How can a helical binder cover exposed aromatic and aliphatic side chains while satisfying the acidic residues and backbone groups around them? That is the problem posed by this site on a DUF523 domain-containing protein from Vagococcus. Every structure and binding outcome here is computed, not measured.

Target sequence: MKKILYVAHCLLNPSAKLQSEEASLAAEDKLRKEVLIKAIEQDIHIAQLPCPEFTLYGPRRWGHVKDQFNNPFYKKHCVSILTPILDEMEAYYEEKSLFDIIGIIGVDGSPSCGVDCTYRSHCWMGEFSDRESPLEDDLASIRRVDEKGVFMAVLEEELKKRHLEIPLVGLYAPEKEKVLSLFDVE

Starting minibinder, 87 residues: GLEERARALLRQMFAAIDEAMRTGDGERLRRRLRAALRKFGIDPDDEDARRIVDAIVKNALRAKGRGSRDYQRAVQLLAMIIKKMDQ

The two are predicted to dock like this:
Amino acid sequence: MKKILYVAHCLLNPSAKLQSEEASLAAEDKLRKEVLIKAIEQDIHIAQLPCPEFTLYGPRRWGHVKDQFNNPFYKKHCVSILTPILDEMEAYYEEKSLFDIIGIIGVDGSPSCGVDCTYRSHCWMGEFSDRESPLEDDLASIRRVDEKGVFMAVLEEELKKRHLEIPLVGLYAPEKEKVLSLFDVE
Amino acid sequence: GLEERARALLRQMFAAIDEAMRTGDGERLRRRLRAALRKFGIDPDDEDARRIVDAIVKNALRAKGRGSRDYQRAVQLLAMIIKKMDQ
Repeated sequence: MKKILYVAHCLLNPSAKLQSEEASLAAEDKLRKEVLIKAIEQDIHIAQLPCPEFTLYGPRRWGHVKDQFNNPFYKKHCVSILTPILDEMEAYYEEKSLFDIIGIIGVDGSPSCGVDCTYRSHCWMGEFSDRESPLEDDLASIRRVDEKGVFMAVLEEELKKRHLEIPLVGLYAPEKEKVLSLFDVE
Repeated sequence: GLEERARALLRQMFAAIDEAMRTGDGERLRRRLRAALRKFGIDPDDEDARRIVDAIVKNALRAKGRGSRDYQRAVQLLAMIIKKMDQ
């Protein structure tokens, strides 16, 4: 039986993440590499999801919270880029005697690719200058919430419509065991 | 709890950045940012914390005011600090 693992785009290609001289978090990057190495060592074949942010805004985009993407235009974009991937997943899923899709890995905290958590704010918007409230207060309003990012929420909904029962798991350095448990020998 | 801590930390960091934009003193900015991290329970010698502080100092010294791209970049880096506090 051939094993397939789907990963959020930036887990395989972190060049698609927000551009920053020091944007990469060391613990997350270490866990990302560990996951990829375990997959390769166990002959698990990796399939990459598209990046919904990069494919719309490119590499010069700003950091966002979920609220900025939680709209019908971005959701339609997510459906559009996911459709060929969902067709591929369905083709594998229909041949369970040949293929086993072991999971889909997102990136917890991401406004698009979070599985178990993302960040929200009701007031993190607008211009950096000439604001009614201080930037400090608006930035401090950003909250971790136990919600999927928009892309993963759309993916989950589309999987349900197609009756594809594939686990979604968030990569999250403080809780690294949840993603690493995909590689436990049974 | 966490919002109050984040707000207090951010106010100290914004004050330090504003001072550095006026004075050009990056060494003092680095010390103030590290002290703020320590006060709010973040190890300033953590690899990520050091990298983020270095980036904030670099961007703050280039910034030409709160409307500039370098300032906006420093603000984005402060968002990474907030997410790290929430771990």

Each trial makes swaps in the template, the best design so far. Swapped residues always belong to the binder, and the partners they touch belong to the target.

## Trial 1

Problem: In helix 4, L77 grazes target S20, and K84 has no steady partner. Where is the L77Q, K84L variant predicted to land relative to the template?

Solution: Above it, so both swaps carry forward. Q77 brushes target S20, E21 and E22, L84 brushes L25, and binder I82 gains packing against L139 and I142. Glutamine may suit that polar stretch better than leucine, but neither swap is tested alone.

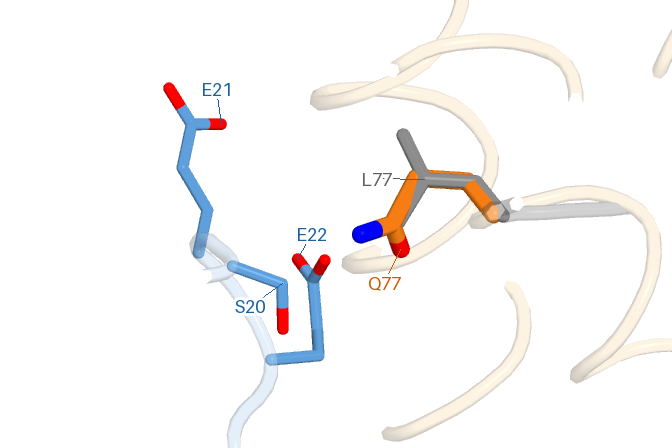
L77Q beside target S20, E21 and E22, with the old side chain gray, the new one orange and target residues blue. These views use one predicted model apiece and draw its polar contacts as dashes; the text follows the consensus of the predictions, so the two can differ.

## Trial 2

Problem: F14 in helix 1 rests against target L135, E136 and L139, and K83 in helix 4 against Y119. What happens to predicted affinity with F14L and K83M?

Solution: It falls sharply. No reliable pose emerges, so contacts cannot show which swap is responsible.

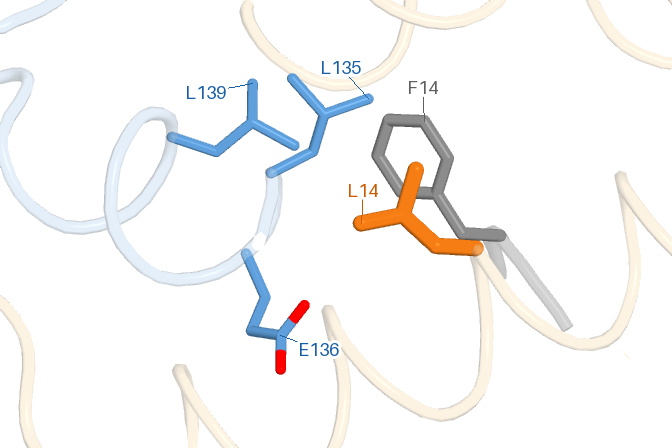
F14L beside target L135, E136 and L139.

## Trial 3

Problem: I52 in helix 3 lacks a steady partner, while Q77 skims target S20, E21 and E22. Do I52M and Q77P raise, lower or preserve predicted binding?

Solution: They roughly preserve it, and the template stays. M52 grazes target E22 and P77 packs against it, while binder V75 loses W124. Gains and losses may cancel.

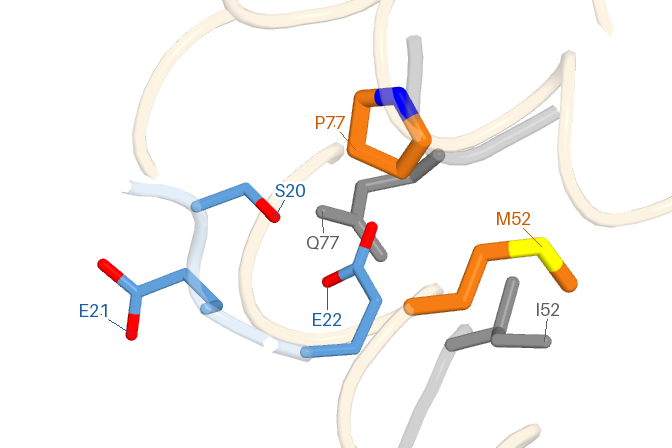
Q77P and I52M near target S20, E21 and E22.

## Trial 4

Problem: Q12 in helix 1 has no steady contact. In helix 4, R73 leans on target W62 and D86 hydrogen-bonds to Y119. Do Q12L, R73Y and D86Q tighten or loosen the modelled complex?

Solution: They tighten it, and all join the template. L12 remains unengaged, Y73 lies against target Q19 and S20, and Q86 hydrogen-bonds to the backbone of I142 and R144. An amide can donate hydrogen bonds where aspartate cannot, which may contribute to the joint gain.

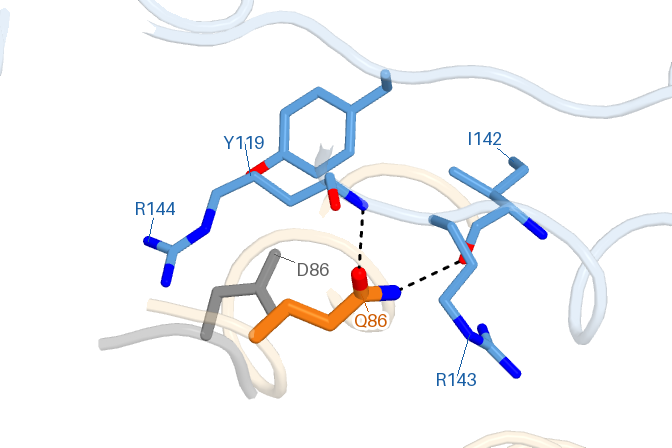
D86Q beside target Y119, I142, R143 and R144.

## Trial 5

Problem: L10 in helix 1 touches target E136, L139 and A140. K83 meets Y119 through packing and a backbone hydrogen bond. Is predicted binding preserved, improved or reduced following L10I and K83W?

Solution: Greatly reduced, with no dependable placement of the binder. Isoleucine's branching near the backbone or tryptophan's bulk could spoil the fit.

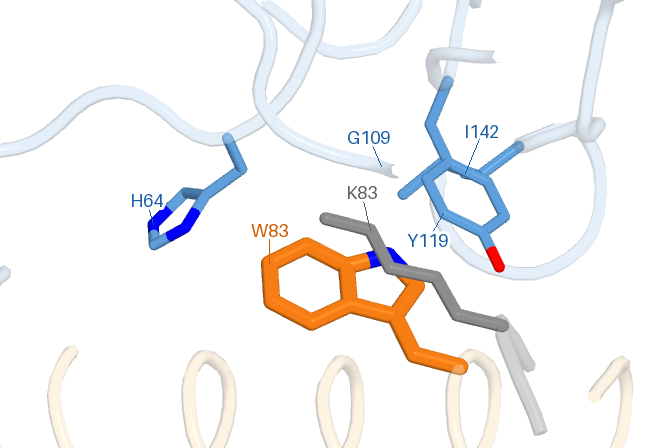
K83W among target H64, G109, Y119 and I142.

## Trial 6

Problem: R7 in helix 1 forms a salt bridge with target D137, and V75 in helix 4 nestles against W124 and F128. R7M with V75L: keep or toss?

Solution: Toss; predicted binding is far worse. M7 touches target A140 without the salt bridge, and L75 meets F128 and L135 but not W124. The lost charge pair, the larger side chain at 75, or both may be responsible.

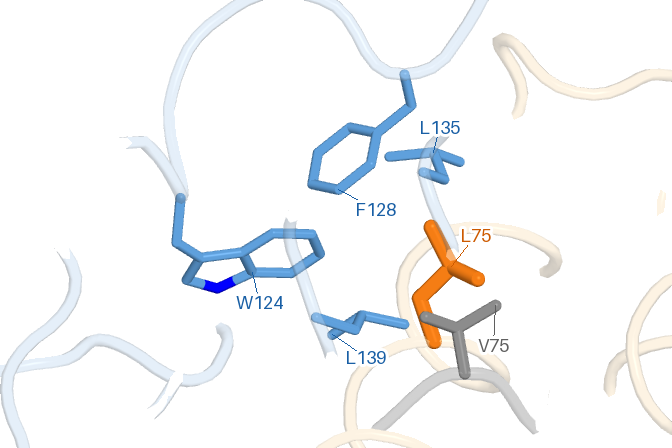
V75L among target W124, F128, L135 and L139.

## Trial 7

Problem: L10 contacts target E136, L139 and A140, K83 holds Y119, and Q86 bonds to the I142 and R144 backbone. Where should the L10I, K83I, Q86F variant land relative to the template?

Solution: Far below it, by prediction. I10 keeps the same partners, I83 loses the backbone bond to target Y119, and F86 lies on R143 and R144, retaining only its own backbone's hydrogen bond. Packing seems a poor substitute for these polar links.

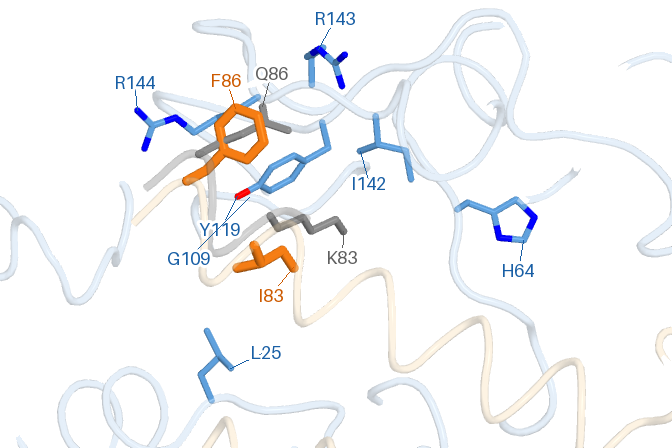
Q86F and K83I near target H64, Y119, I142, R143 and R144.

## Trial 8

Problem: R7 and R11 in helix 1 both pair with target D137, and R11 also touches E136. What happens to computed affinity with R7E and R11Y?

Solution: It drops steeply, and the pose becomes uncertain. Removing two positive charges and adding a negative one probably clashes with this acidic patch.

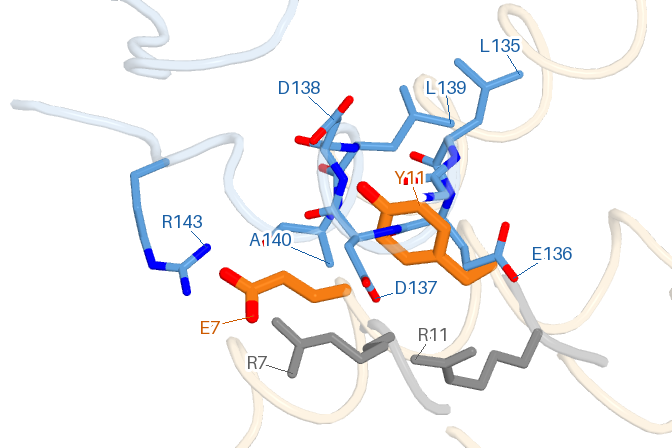
R11Y and R7E, laid onto the earlier design's pose, near target E136, D137 and D138.

## Trial 9

Problem: L2 in helix 1 grazes target R143. E47 in helix 3 touches A26 and forms a salt bridge with K30. Do L2V and E47T raise, lower or preserve predicted binding?

Solution: They roughly preserve it, so the template stands. V2 still grazes target R143 and T47 still touches A26, suggesting that the lost salt bridge adds little.

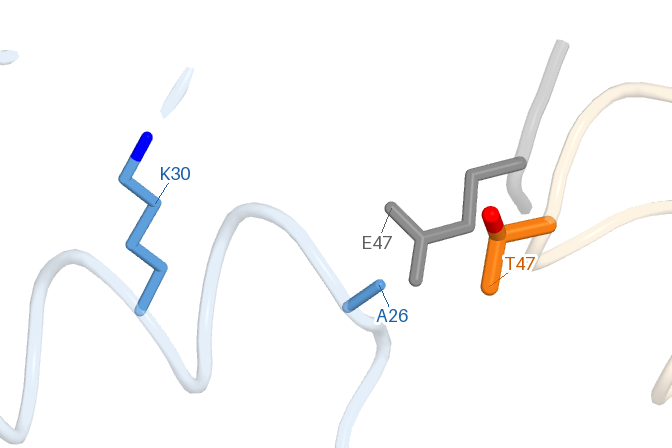
E47T beside target A26 and K30.

## Trial 10

Problem: F14 covers target L135, E136 and L139, and L78 in helix 4 skims L139. D48 in helix 3 sits against L25 and A26, hydrogen-bonding to the A26 and A27 backbone. Do F14V, D48N and L78Q tighten or loosen the modelled complex?

Solution: They loosen it greatly, leaving no trustworthy pose. Reduced hydrophobic cover may hurt, as may losing a carboxylate suited to backbone NH groups at the start of a target helix.

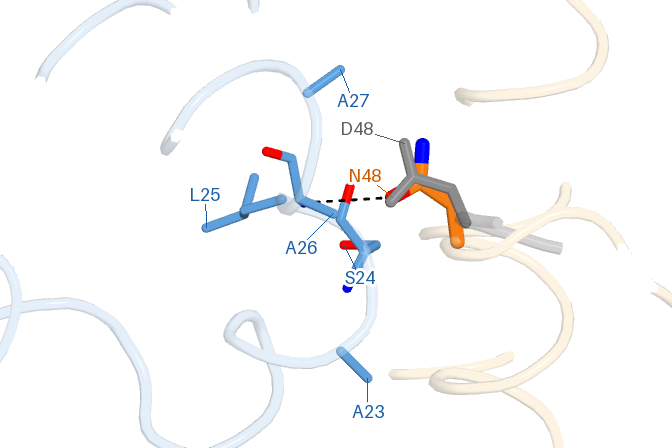
D48N beside target A23 through A27.

## Trial 11

Problem: Loop residue I42 has no steady partner, Y73 touches target Q19 and S20, and Q86 bonds to the I142 and R144 backbone. Is predicted binding preserved, improved or reduced following I42L, Y73R and Q86N?

Solution: Reduced. L42 stays unengaged, R73 only brushes target W62, and N86 bonds to R144 but not I142. The shorter amide's reach and the missing aromatic ring are both plausible causes.

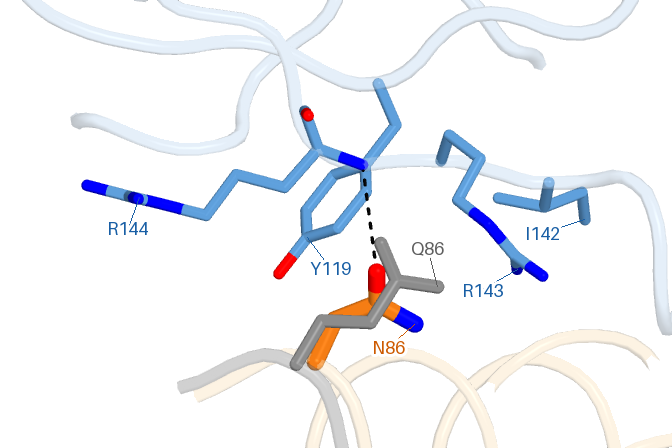
Q86N beside target Y119, I142, R143 and R144.

## Trial 12

Problem: R7 pairs with target D137, D48 bonds to the A26 and A27 backbone, and terminal Q87 rests on P174. R7E, D48V and Q87E: keep or toss?

Solution: Toss; expected binding worsens greatly, and no pose is reliable. Glutamate at 7 probably repels target D137, and valine's side chain cannot accept hydrogen bonds.

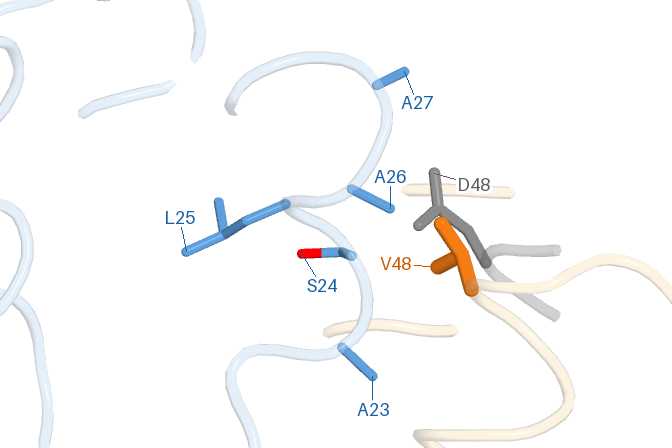
D48V beside target A23 through A27.

## Trial 13

Problem: Terminal G1 has no steady contact, while F14 lies against target L135, E136 and L139. Where is the G1S, F14L variant predicted to land relative to the template?

Solution: Above it, and both swaps carry forward. S1 remains unengaged, L14 keeps target L135 and E136, and binder Q76 gains a hydrogen bond to S20. The smaller leucine may let the binder settle differently. This also casts suspicion on K83M in trial 2, although the template differs.

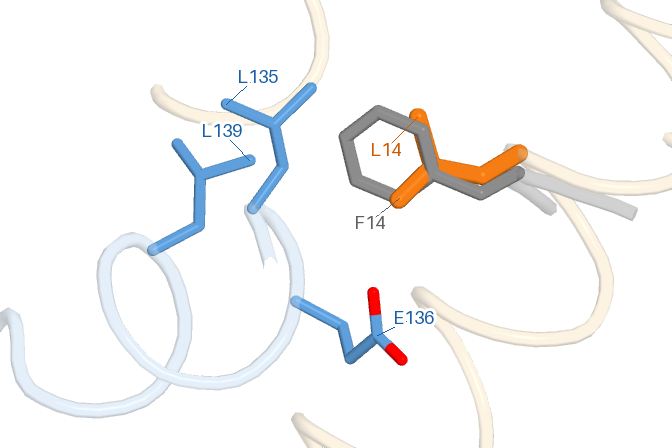
F14L beside target L135, E136 and L139.

## Trial 14

Problem: I42 still lacks a partner, while K83 now packs against and hydrogen-bonds with both target H64 and Y119. What happens to predicted affinity with I42L and K83M?

Solution: It falls sharply. L42 makes no steady contact, and M83 keeps target Y119 and adds I142 but loses H64. Methionine lacks lysine's amino group for bonding to that backbone, a likely cost.

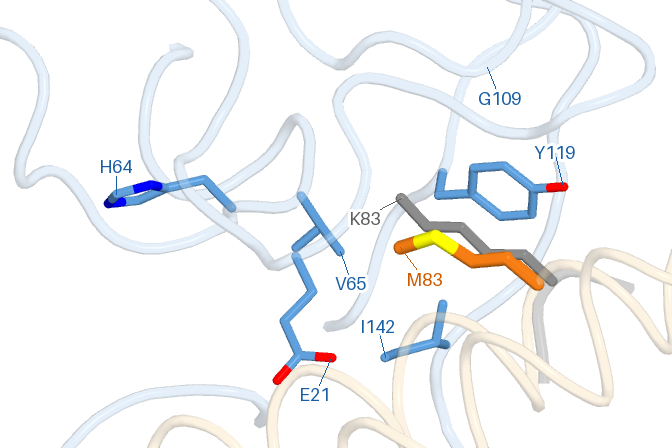
K83M among target H64, G109, Y119 and I142.

## Trial 15

Problem: A49 in helix 3 has no steady partner, and K83 links target H64 and Y119. Do A49I and K83M raise, lower or preserve predicted binding?

Solution: They lower it. I49 stays unengaged, and M83 again trades target H64 for I142. A repeated loss with a different companion swap strengthens the case for lysine.

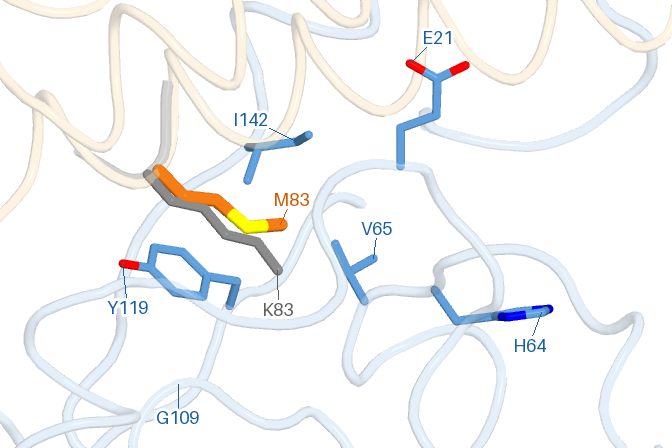
K83M near target E21, H64, V65 and Y119.

## Trial 16

Problem: In helix 3, E47 rests on target A26, and R51 on A23 and A26. Do E47Q and R51K tighten or loosen the modelled complex?

Solution: They loosen it greatly. Q47 merely brushes target A26, K51 skims S24, and binder Q76 and Q77 lose their hydrogen bonds to S20. Since threonine is tolerated at 47, losing arginine's packing is the likelier cause, though unproven.

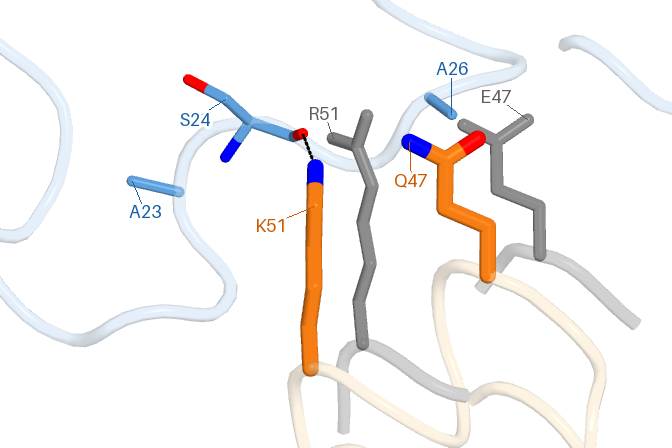
R51K and E47Q beside target A23, S24 and A26.

## What this target wants

The best design is the trial 13 template, carrying G1S, Q12L, F14L, R73Y, L77Q, K84L and D86Q. It is predicted to bind far better than the start, with a confidently modelled interface.

Final sequence: SLEERARALLRLMLAAIDEAMRTGDGERLRRRLRAALRKFGIDPDDEDARRIVDAIVKNALRAKGRGSRDYQYAVQQLAMIIKLMQQ

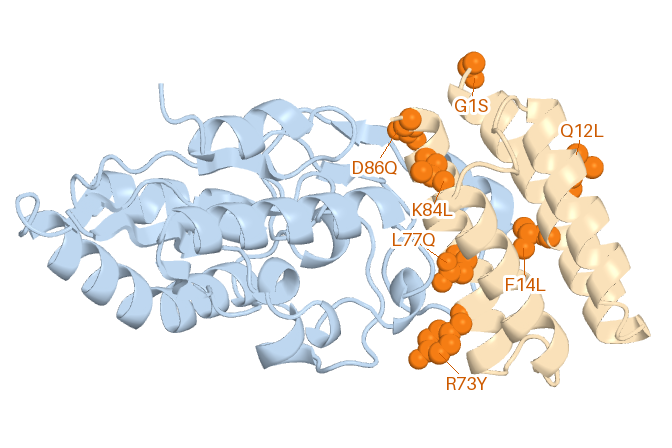
The final complex, with the target pale blue, the binder pale orange and side chains that differ from the start as orange spheres.

In binder helix 1, the predictions favor a positive R7 opposite target D137, with leucines at 10 and 14 covering the surface around L135 and L139. In helix 3, they favor D48 bonding to the target backbone near A26, with R51 packed alongside.

In helix 4, they favor a compact V75 against target F128, polar Q76 and Q77 near S20, K83 linking H64 and Y119, and a glutamine at 86 long enough to reach the I142 and R144 backbone.

Because the swaps come in groups, these individual preferences remain inferences. Overall, the predictions argue against removing or reversing the charge at binder position 7, replacing D48 or R51, and exchanging the hydrogen-bonding side chains at 83 and 86 for hydrophobic ones.